Designing a minibinder against the endonuclease RuvC

The binder covers a surface of RuvC made of an exposed strand, a neighbouring helix with several acidic side chains, and a proline-containing loop. This target, from Ferrimicrobium, is a crossover junction endodeoxyribonuclease, an enzyme that cuts Holliday junctions in DNA. All structures and outcomes here are computed predictions, untested by experiment.

Target sequence: MTVVLGVDPGLKRVGYSVLEQTNSGIGLRCAGLIATDPTVPLGERLADIFGSVDDIIREYRPSQLVLERILFAKNVTSALLVAQAVGVIKLAGARHGLEASEIGANQVKLALSGDGHASKAQMKKMVVLLLGLHRAPEPADVSDAIAIAYAHLSGDWSRS

Starting binder sequence: MLRLLAETDDAALYESERGGYFYAVRIDPDSGDDPQYVYYRVDPRRSLLRFLPNVTEEELARR

The predicted pose of the binder on its target:
Amino acid sequence: MTVVLGVDPGLKRVGYSVLEQTNSGIGLRCAGLIATDPTVPLGERLADIFGSVDDIIREYRPSQLVLERILFAKNVTSALLVAQAVGVIKLAGARHGLEASEIGANQVKLALSGDGHASKAQMKKMVVLLLGLHRAPEPADVSDAIAIAYAHLSGDWSRS
Amino acid sequence: MLRLLAETDDAALYESERGGYFYAVRIDPDSGDDPQYVYYRVDPRRSLLRFLPNVTEEELARR
Repeated sequence: MTVVLGVDPGLKRVGYSVLEQTNSGIGLRCAGLIATDPTVPLGERLADIFGSVDDIIREYRPSQLVLERILFAKNVTSALLVAQAVGVIKLAGARHGLEASEIGANQVKLALSGDGHASKAQMKKMVVLLLGLHRAPEPADVSDAIAIAYAHLSGDWSRS
Repeated sequence: MLRLLAETDDAALYESERGGYFYAVRIDPDSGDDPQYVYYRVDPRRSLLRFLPNVTEEELARR
């Protein structure tokens, strides 16, 4: 049995999911959002992200942590801010002995849909189907976090 | 009963009679015509929202 914490990094919104792999398949333990207030100082937002991830790890005791790899784009200022959030997420993991893995967005899409360029709508549909949900979560950050954890487990499971 | 505390076009914040806080996010209608929602439990100590899969508004009012 493997328990994975998957994270869609961000500053205003951080998606998270805890998935469990058993002999019967992959199940959702929890998922949700860390939504920080952009009107408060950055350090307080980062502390909130750290504390929230720390709380999730203590409650669900994942054995693995996976984040979606951030890519530099034209908006360098936003990327640098998200990189700080990634740093505190990794720190929360390290505090519990978890080394963070990173996975690319195209790898996630390929693992869930078979198409490395799948649309957001296609990814939401796959999350609903694969985890037996009635509806895809909104905002998309939550379903993305589920997809990240699922793709990570699917890669490990492919060798069994 | 859920008490509405705040509302935007796409989301609403509710308080239950038991003092819990819940966040409802509207889903774009797909092929269906009725609006659909997903629900989160709000953790007042953190900016942490916990997704509540497969719950009804009636079930939330009891939490």

At the start, binder residues 47 to 51 run alongside the target strand, making backbone hydrogen bonds with its A35, L33 and A31. Binder R46 and R50 form salt bridges with D55 and E59 on the target helix, while binder V25, I27, Q36, V38, Y40 and N54 meet the target loop. Each round makes one or more swaps in the parent sequence, meaning the best binder so far, and is judged against it.

1. What does V38->T, in the binder's fourth strand, do to the complex? Prediction: It is predicted to stabilize it. Valine rests against target R135 and E138, whereas threonine lies against target P137 and E138 and hydrogen bonds to the E138 backbone. Threonine has nearly the same branched shape but adds a hydroxyl, which probably suits the loop's exposed backbone. T38 enters the parent sequence.

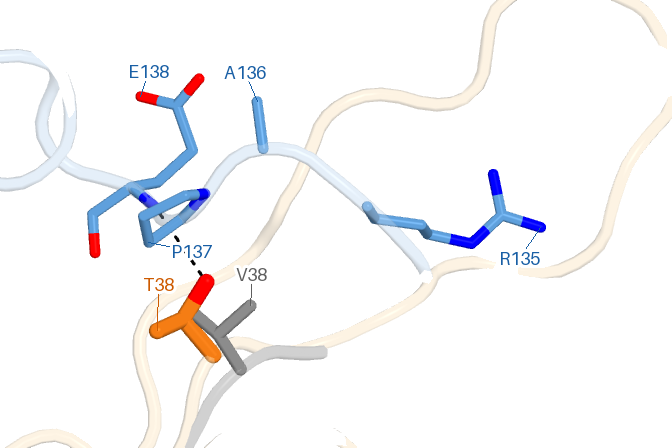
V38->T beside target R135 to E138, with the old side chain in gray, the new one in orange and target residues in blue. These views use one predicted model apiece and draw its polar contacts as dashes; a bond that most other predictions lack is treated as absent in the text.

2. How does Y37->F, one position earlier in that strand, fare? Prediction: Stability is expected to stay about the same. Neither ring makes a lasting contact with the target, so the tyrosine hydroxyl appears to contribute little to the interface. Y37 stays.

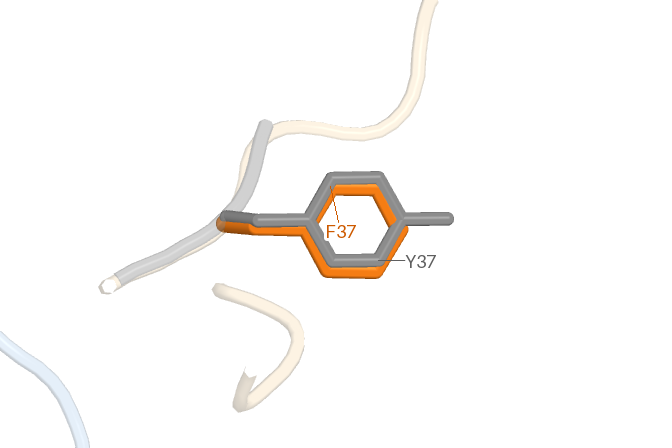
Y37->F, with no target residue near enough to draw.

3. What follows from I27->Q in the binder's third strand? Prediction: The modelled complex is about as stable as before. Glutamine keeps isoleucine's contacts with target R135 and E138 and adds a hydrogen bond to the backbone of target A136. Meanwhile, binder N54 loses its bond to the backbone of target H134, so gain and loss may cancel. The swap is not kept.

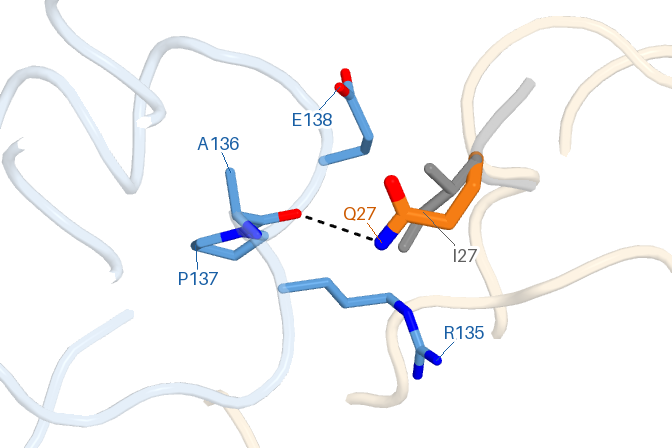
I27->Q next to target R135, A136, P137 and E138.

4. What happens when S47->Y, L49->R and F51->L are made together, in and just before the binder's fifth strand? Prediction: They are predicted to destabilize the complex greatly. In the parent sequence all three positions bond to the target strand's backbone, with L49 also lying against target L33, and F51 against target L28, A31 and P137. The variant cannot be placed reliably, so its contacts are unknown. Changing size and charge here may upset the strand pairing, but no single swap can be blamed. All are dropped.

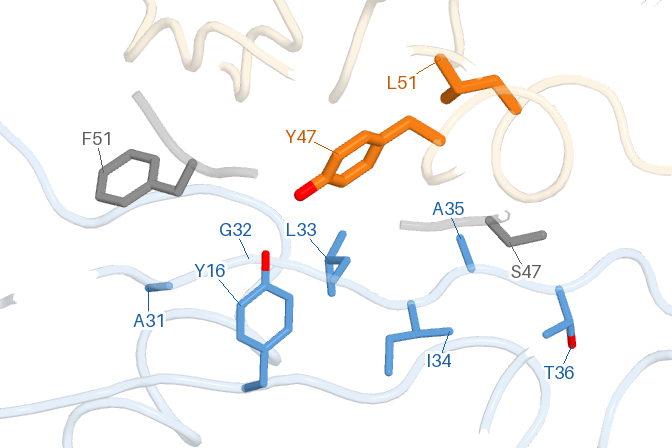
S47->Y and F51->L overlaid on the parent sequence's pose, with target Y16 and A31 to T36.

5. Does Q36->E, in the binder's fourth strand, change anything? Prediction: No real shift in stability is expected. Both side chains lean on target R135, and glutamate adds a salt bridge to it. An exposed charge pair often gains little over contact with water, which may be the case here. Q36 remains.

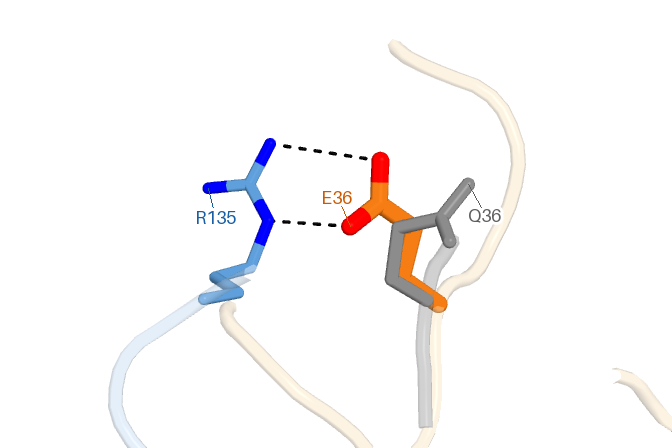
Q36->E beside target R135.

6. What is the effect of S47->P, in the loop leading into the binder's fifth strand? Prediction: Proline is predicted to stabilize the complex. It keeps the backbone-to-backbone bond with target A35 and sits against target D48, giving up serine's other hydrogen bonds to those residues. Binder R46 also gains packing with target D55, while binder Y40 loses contact with target G32. Proline restricts the backbone and may hold the loop ready for strand pairing. P47 is carried forward.

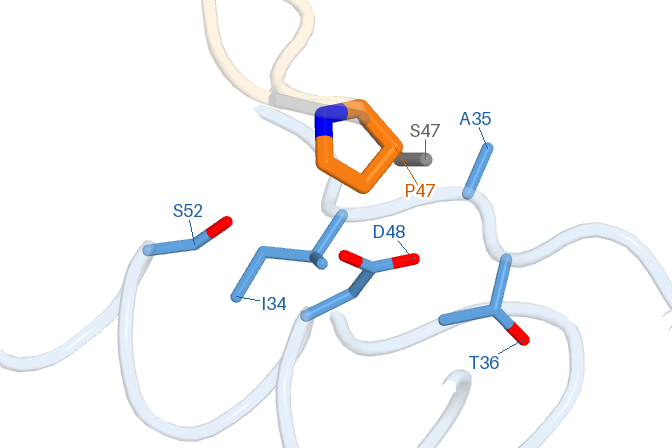
S47->P among target I34, A35, T36, D48 and S52.

7. How do E15->R, I27->V and L48->I, in the binder's second, third and fifth strands, act together? Prediction: The computed stability hardly moves. Position 15 has no steady target contact either way. Valine keeps target E138 but no longer reaches R135. Isoleucine adds target S52 to leucine's contacts with Y16 and I56, while the backbone of binder L49 loses its hydrogen bond to target Y16. These small trades may balance, and the parent sequence stands.

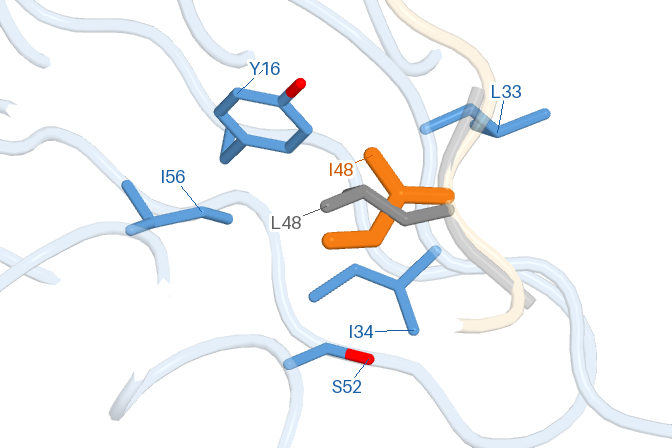
L48->I with target Y16, L33, I34, S52 and I56.

8. What comes of R50->V in the binder's fifth strand? Prediction: This swap is predicted to destabilize the complex. Arginine forms a salt bridge with target E59, whereas the short, uncharged valine only grazes target Y16 and A31. Binder R46 also loses packing against target G51 and D55. New contacts from binder Y40 and F51 apparently do not make up for the looser hold on the helix. R50 is retained.

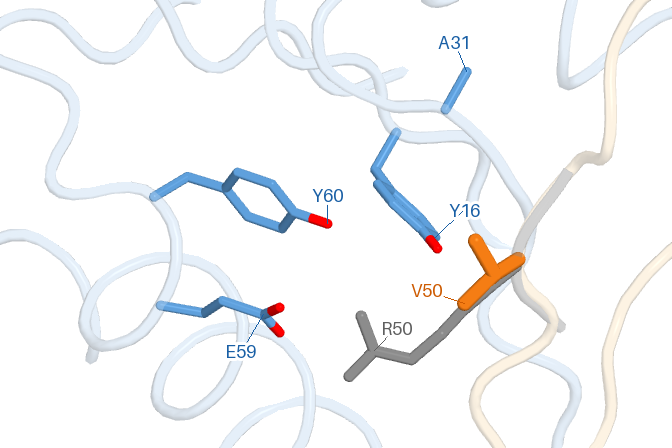
R50->V near target Y16, A31, E59 and Y60.

9. And L49->Q, next door in the same strand? Prediction: It is predicted to destabilize the complex severely. Leucine lies against target L33, and its backbone bonds to target L33 and Y16. With glutamine, no dependable binding arrangement emerges. Glutamine could in principle make the same backbone bonds, so the likely loss is the nonpolar side chain that covers target L33 and shelters the pairing from water. L49 stays.

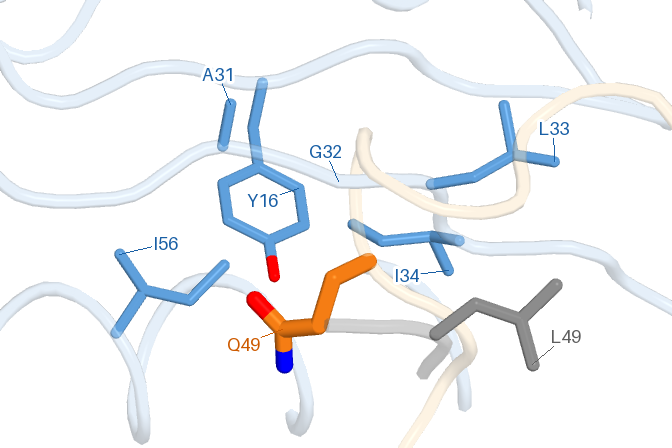
L49->Q superimposed on the parent sequence's pose, with target Y16, A31 to I34 and I56.

10. What does the third-strand swap I27->V do alone? Prediction: It leaves the modelled stability essentially unchanged. Shorter by one carbon, valine still touches target E138 but loses R135, suggesting that this contact with R135 is dispensable. The parent sequence keeps I27.

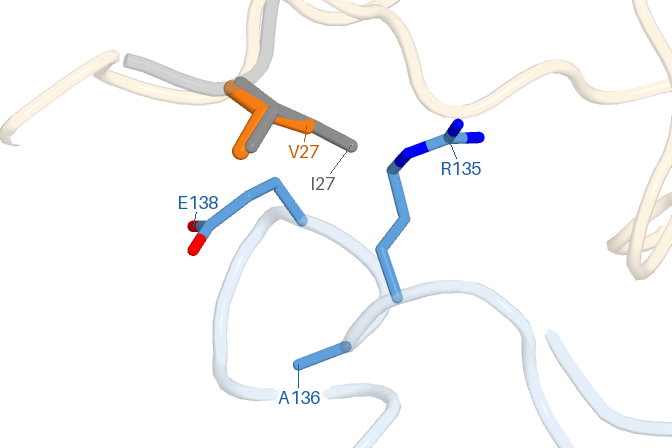
I27->V beside target R135, A136 and E138.

11. How does the complex respond to V25->K, P47->F and L49->V? Prediction: The combination is predicted to destabilize it strongly. In the parent sequence, V25 in the third strand touches target E138 and P139, while P47 and L49 pair with target A35 and L33. The variant's placement is too uncertain to assign contacts. A charge at a packing site, a more flexible loop or a shorter side chain over target L33 could each contribute. None is kept.

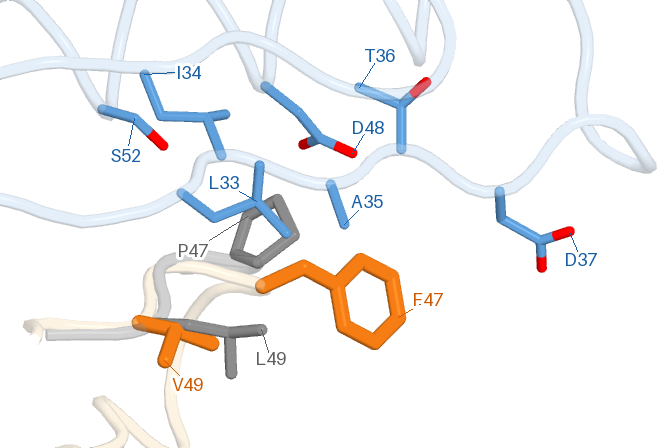
P47->F and L49->V with target L33 to D37, D48 and S52.

12. What about N54->W, in the loop after the binder's fifth strand? Prediction: Tryptophan is predicted to destabilize the complex by a wide margin. Asparagine hydrogen bonds to the backbone of target G132 and H134 and nestles against target L133 and H134. The variant finds no trustworthy position on the target. A bulky indole probably cannot fit this spot or reproduce the small amide's bonds. N54 remains.

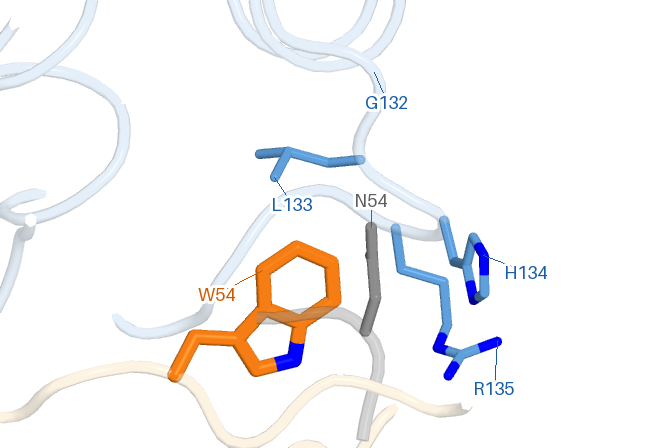
N54->W laid over the parent sequence's pose, beside target G132 to R135.

13. What results from A12->R, in the binder's second strand, combined with I27->V and L48->I? Prediction: Together they are predicted to stabilize the complex. As in round 7, V27 lets go of target R135, I48 adds target S52, and binder L49 loses its bond to target Y16. The two variants differ only in placing the new arginine at 12 or at 15, and neither position steadily touches the target, so the contacts do not explain the gain. A12->R is not tested alone and cannot take sole credit. All three swaps join the parent sequence.

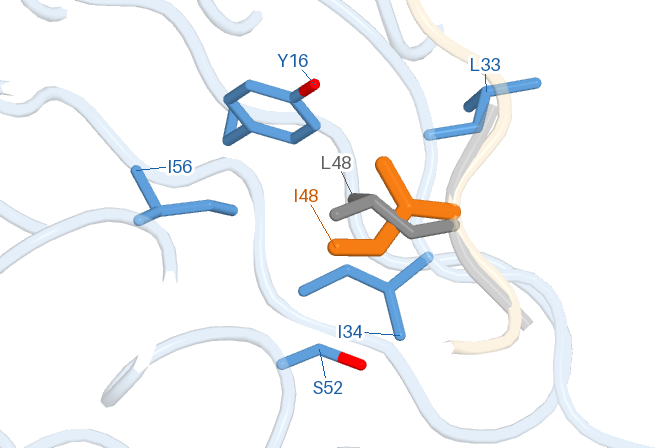
L48->I surrounded by target Y16, L33, I34, S52 and I56.

14. Where do Q36->Y, P47->I and R50->Q lead? Prediction: These swaps are predicted to destabilize the complex sharply. They replace binder residues that hydrogen bond to target R135, pair with target A35 and form a salt bridge with target E59, respectively. How the variant would sit is unclear. Losing the proline and the arginine plausibly hurts, given rounds 6 and 8, but the effects cannot be separated. The parent sequence is unchanged.

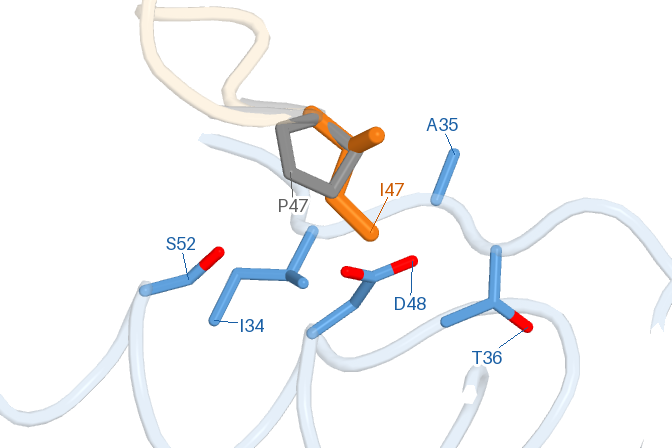
P47->I near target I34, A35, T36, D48 and S52.

15. How do Q36->W, R46->N and I48->Y fare as a set? Prediction: The set is predicted to destabilize the complex greatly. Tryptophan touches target R135 without glutamine's hydrogen bond. In the binder loop, asparagine merely brushes target D55, where arginine has a salt bridge and packs along the helix. Tyrosine keeps isoleucine's partners and adds target I34 and D55. More contact need not mean a better fit: the lost polar interactions, crowding by the ring, or both may be responsible. All are discarded.

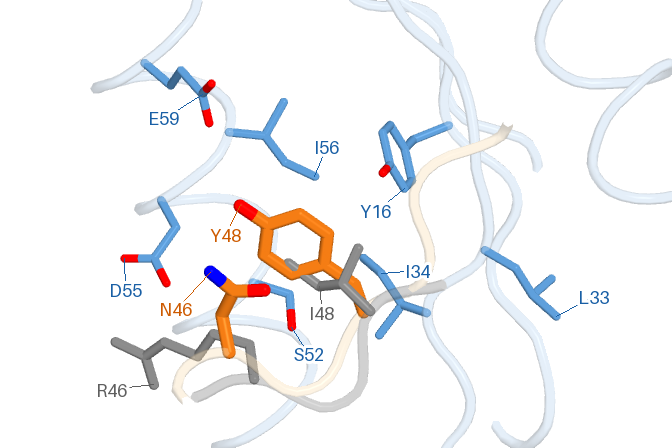
I48->Y and R46->N with target Y16, I34, S52, D55, I56 and E59.

16. What does R41->E, in the binder's fourth strand, do? Prediction: The charge reversal is predicted to destabilize the complex. Neither residue makes steady contact with the target. Elsewhere, binder R46 loses target S52, binder R50 gains a hydrogen bond to target Y60, and binder Y40 and F51 reach target L33. These shifts offer no clear explanation, though longer-range repulsion from the acidic helix is possible. R41 stays.

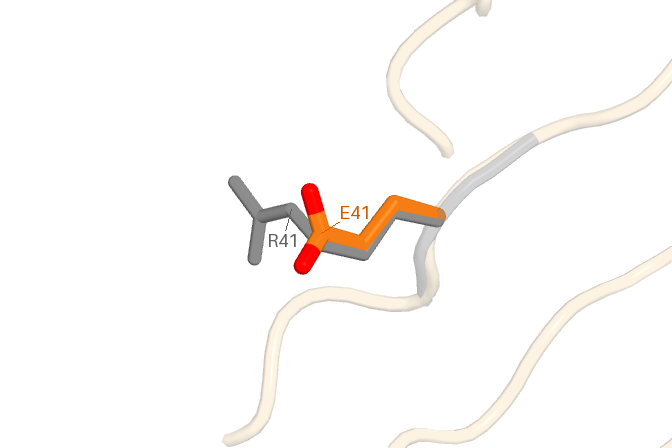
R41->E, with no target residue within drawing range.

17. What is the effect of S31->P, in the loop between the binder's third and fourth strands? Prediction: The complex is expected to be about equally stable. Neither residue has a lasting target contact, so any stiffening here seems to matter little to the interface. The swap is not adopted.

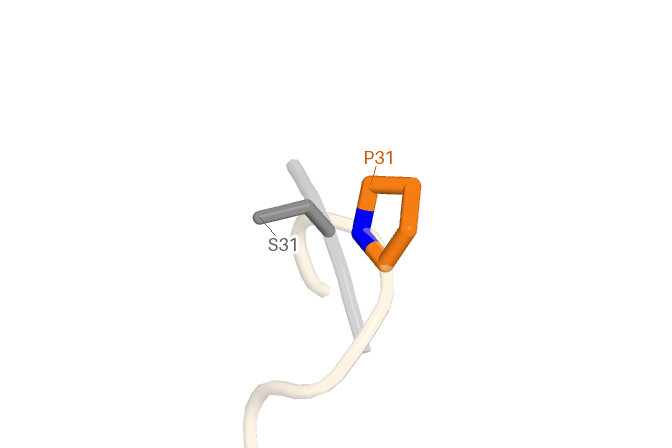
S31->P, with no target residue close enough to show.

The best design is the one from round 13, carrying A12->R, I27->V, V38->T, S47->P and L48->I. Its interface is modelled with confidence, and its complex is predicted to be far more stable than the starting one.

Final binder sequence: MLRLLAETDDARLYESERGGYFYAVRVDPDSGDDPQYTYYRVDPRRPILRFLPNVTEEELARR

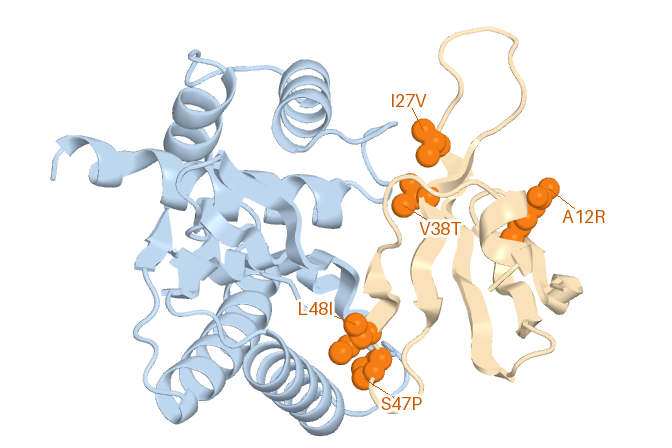
The whole final complex, with the target in pale blue, the binder in pale orange and side chains that differ from the start as orange spheres.

The predictions favor a binder that pairs its backbone with the target strand from A31 to A35 and covers the surroundings with nonpolar side chains. On the binder, that means proline at 47, leucine or isoleucine at 48, and leucine at 49, with F51 alongside, although F51 is never swapped alone. Facing the acidic helix, they favor long, positive side chains: binder R50 for target E59 and, on less direct evidence, binder R46 for target D55, which binder R45 also reaches in the final design. Against the target loop, they favor small polar groups that bond to its backbone, as binder T38 and N54 do.

The swaps to avoid, by these predictions, are a polar residue at binder position 49, a bulky ring at 54, a short uncharged residue at 50 and an acid at 41. An extra hydrogen bond from binder position 27 or a salt bridge from 36 brings no clear predicted benefit.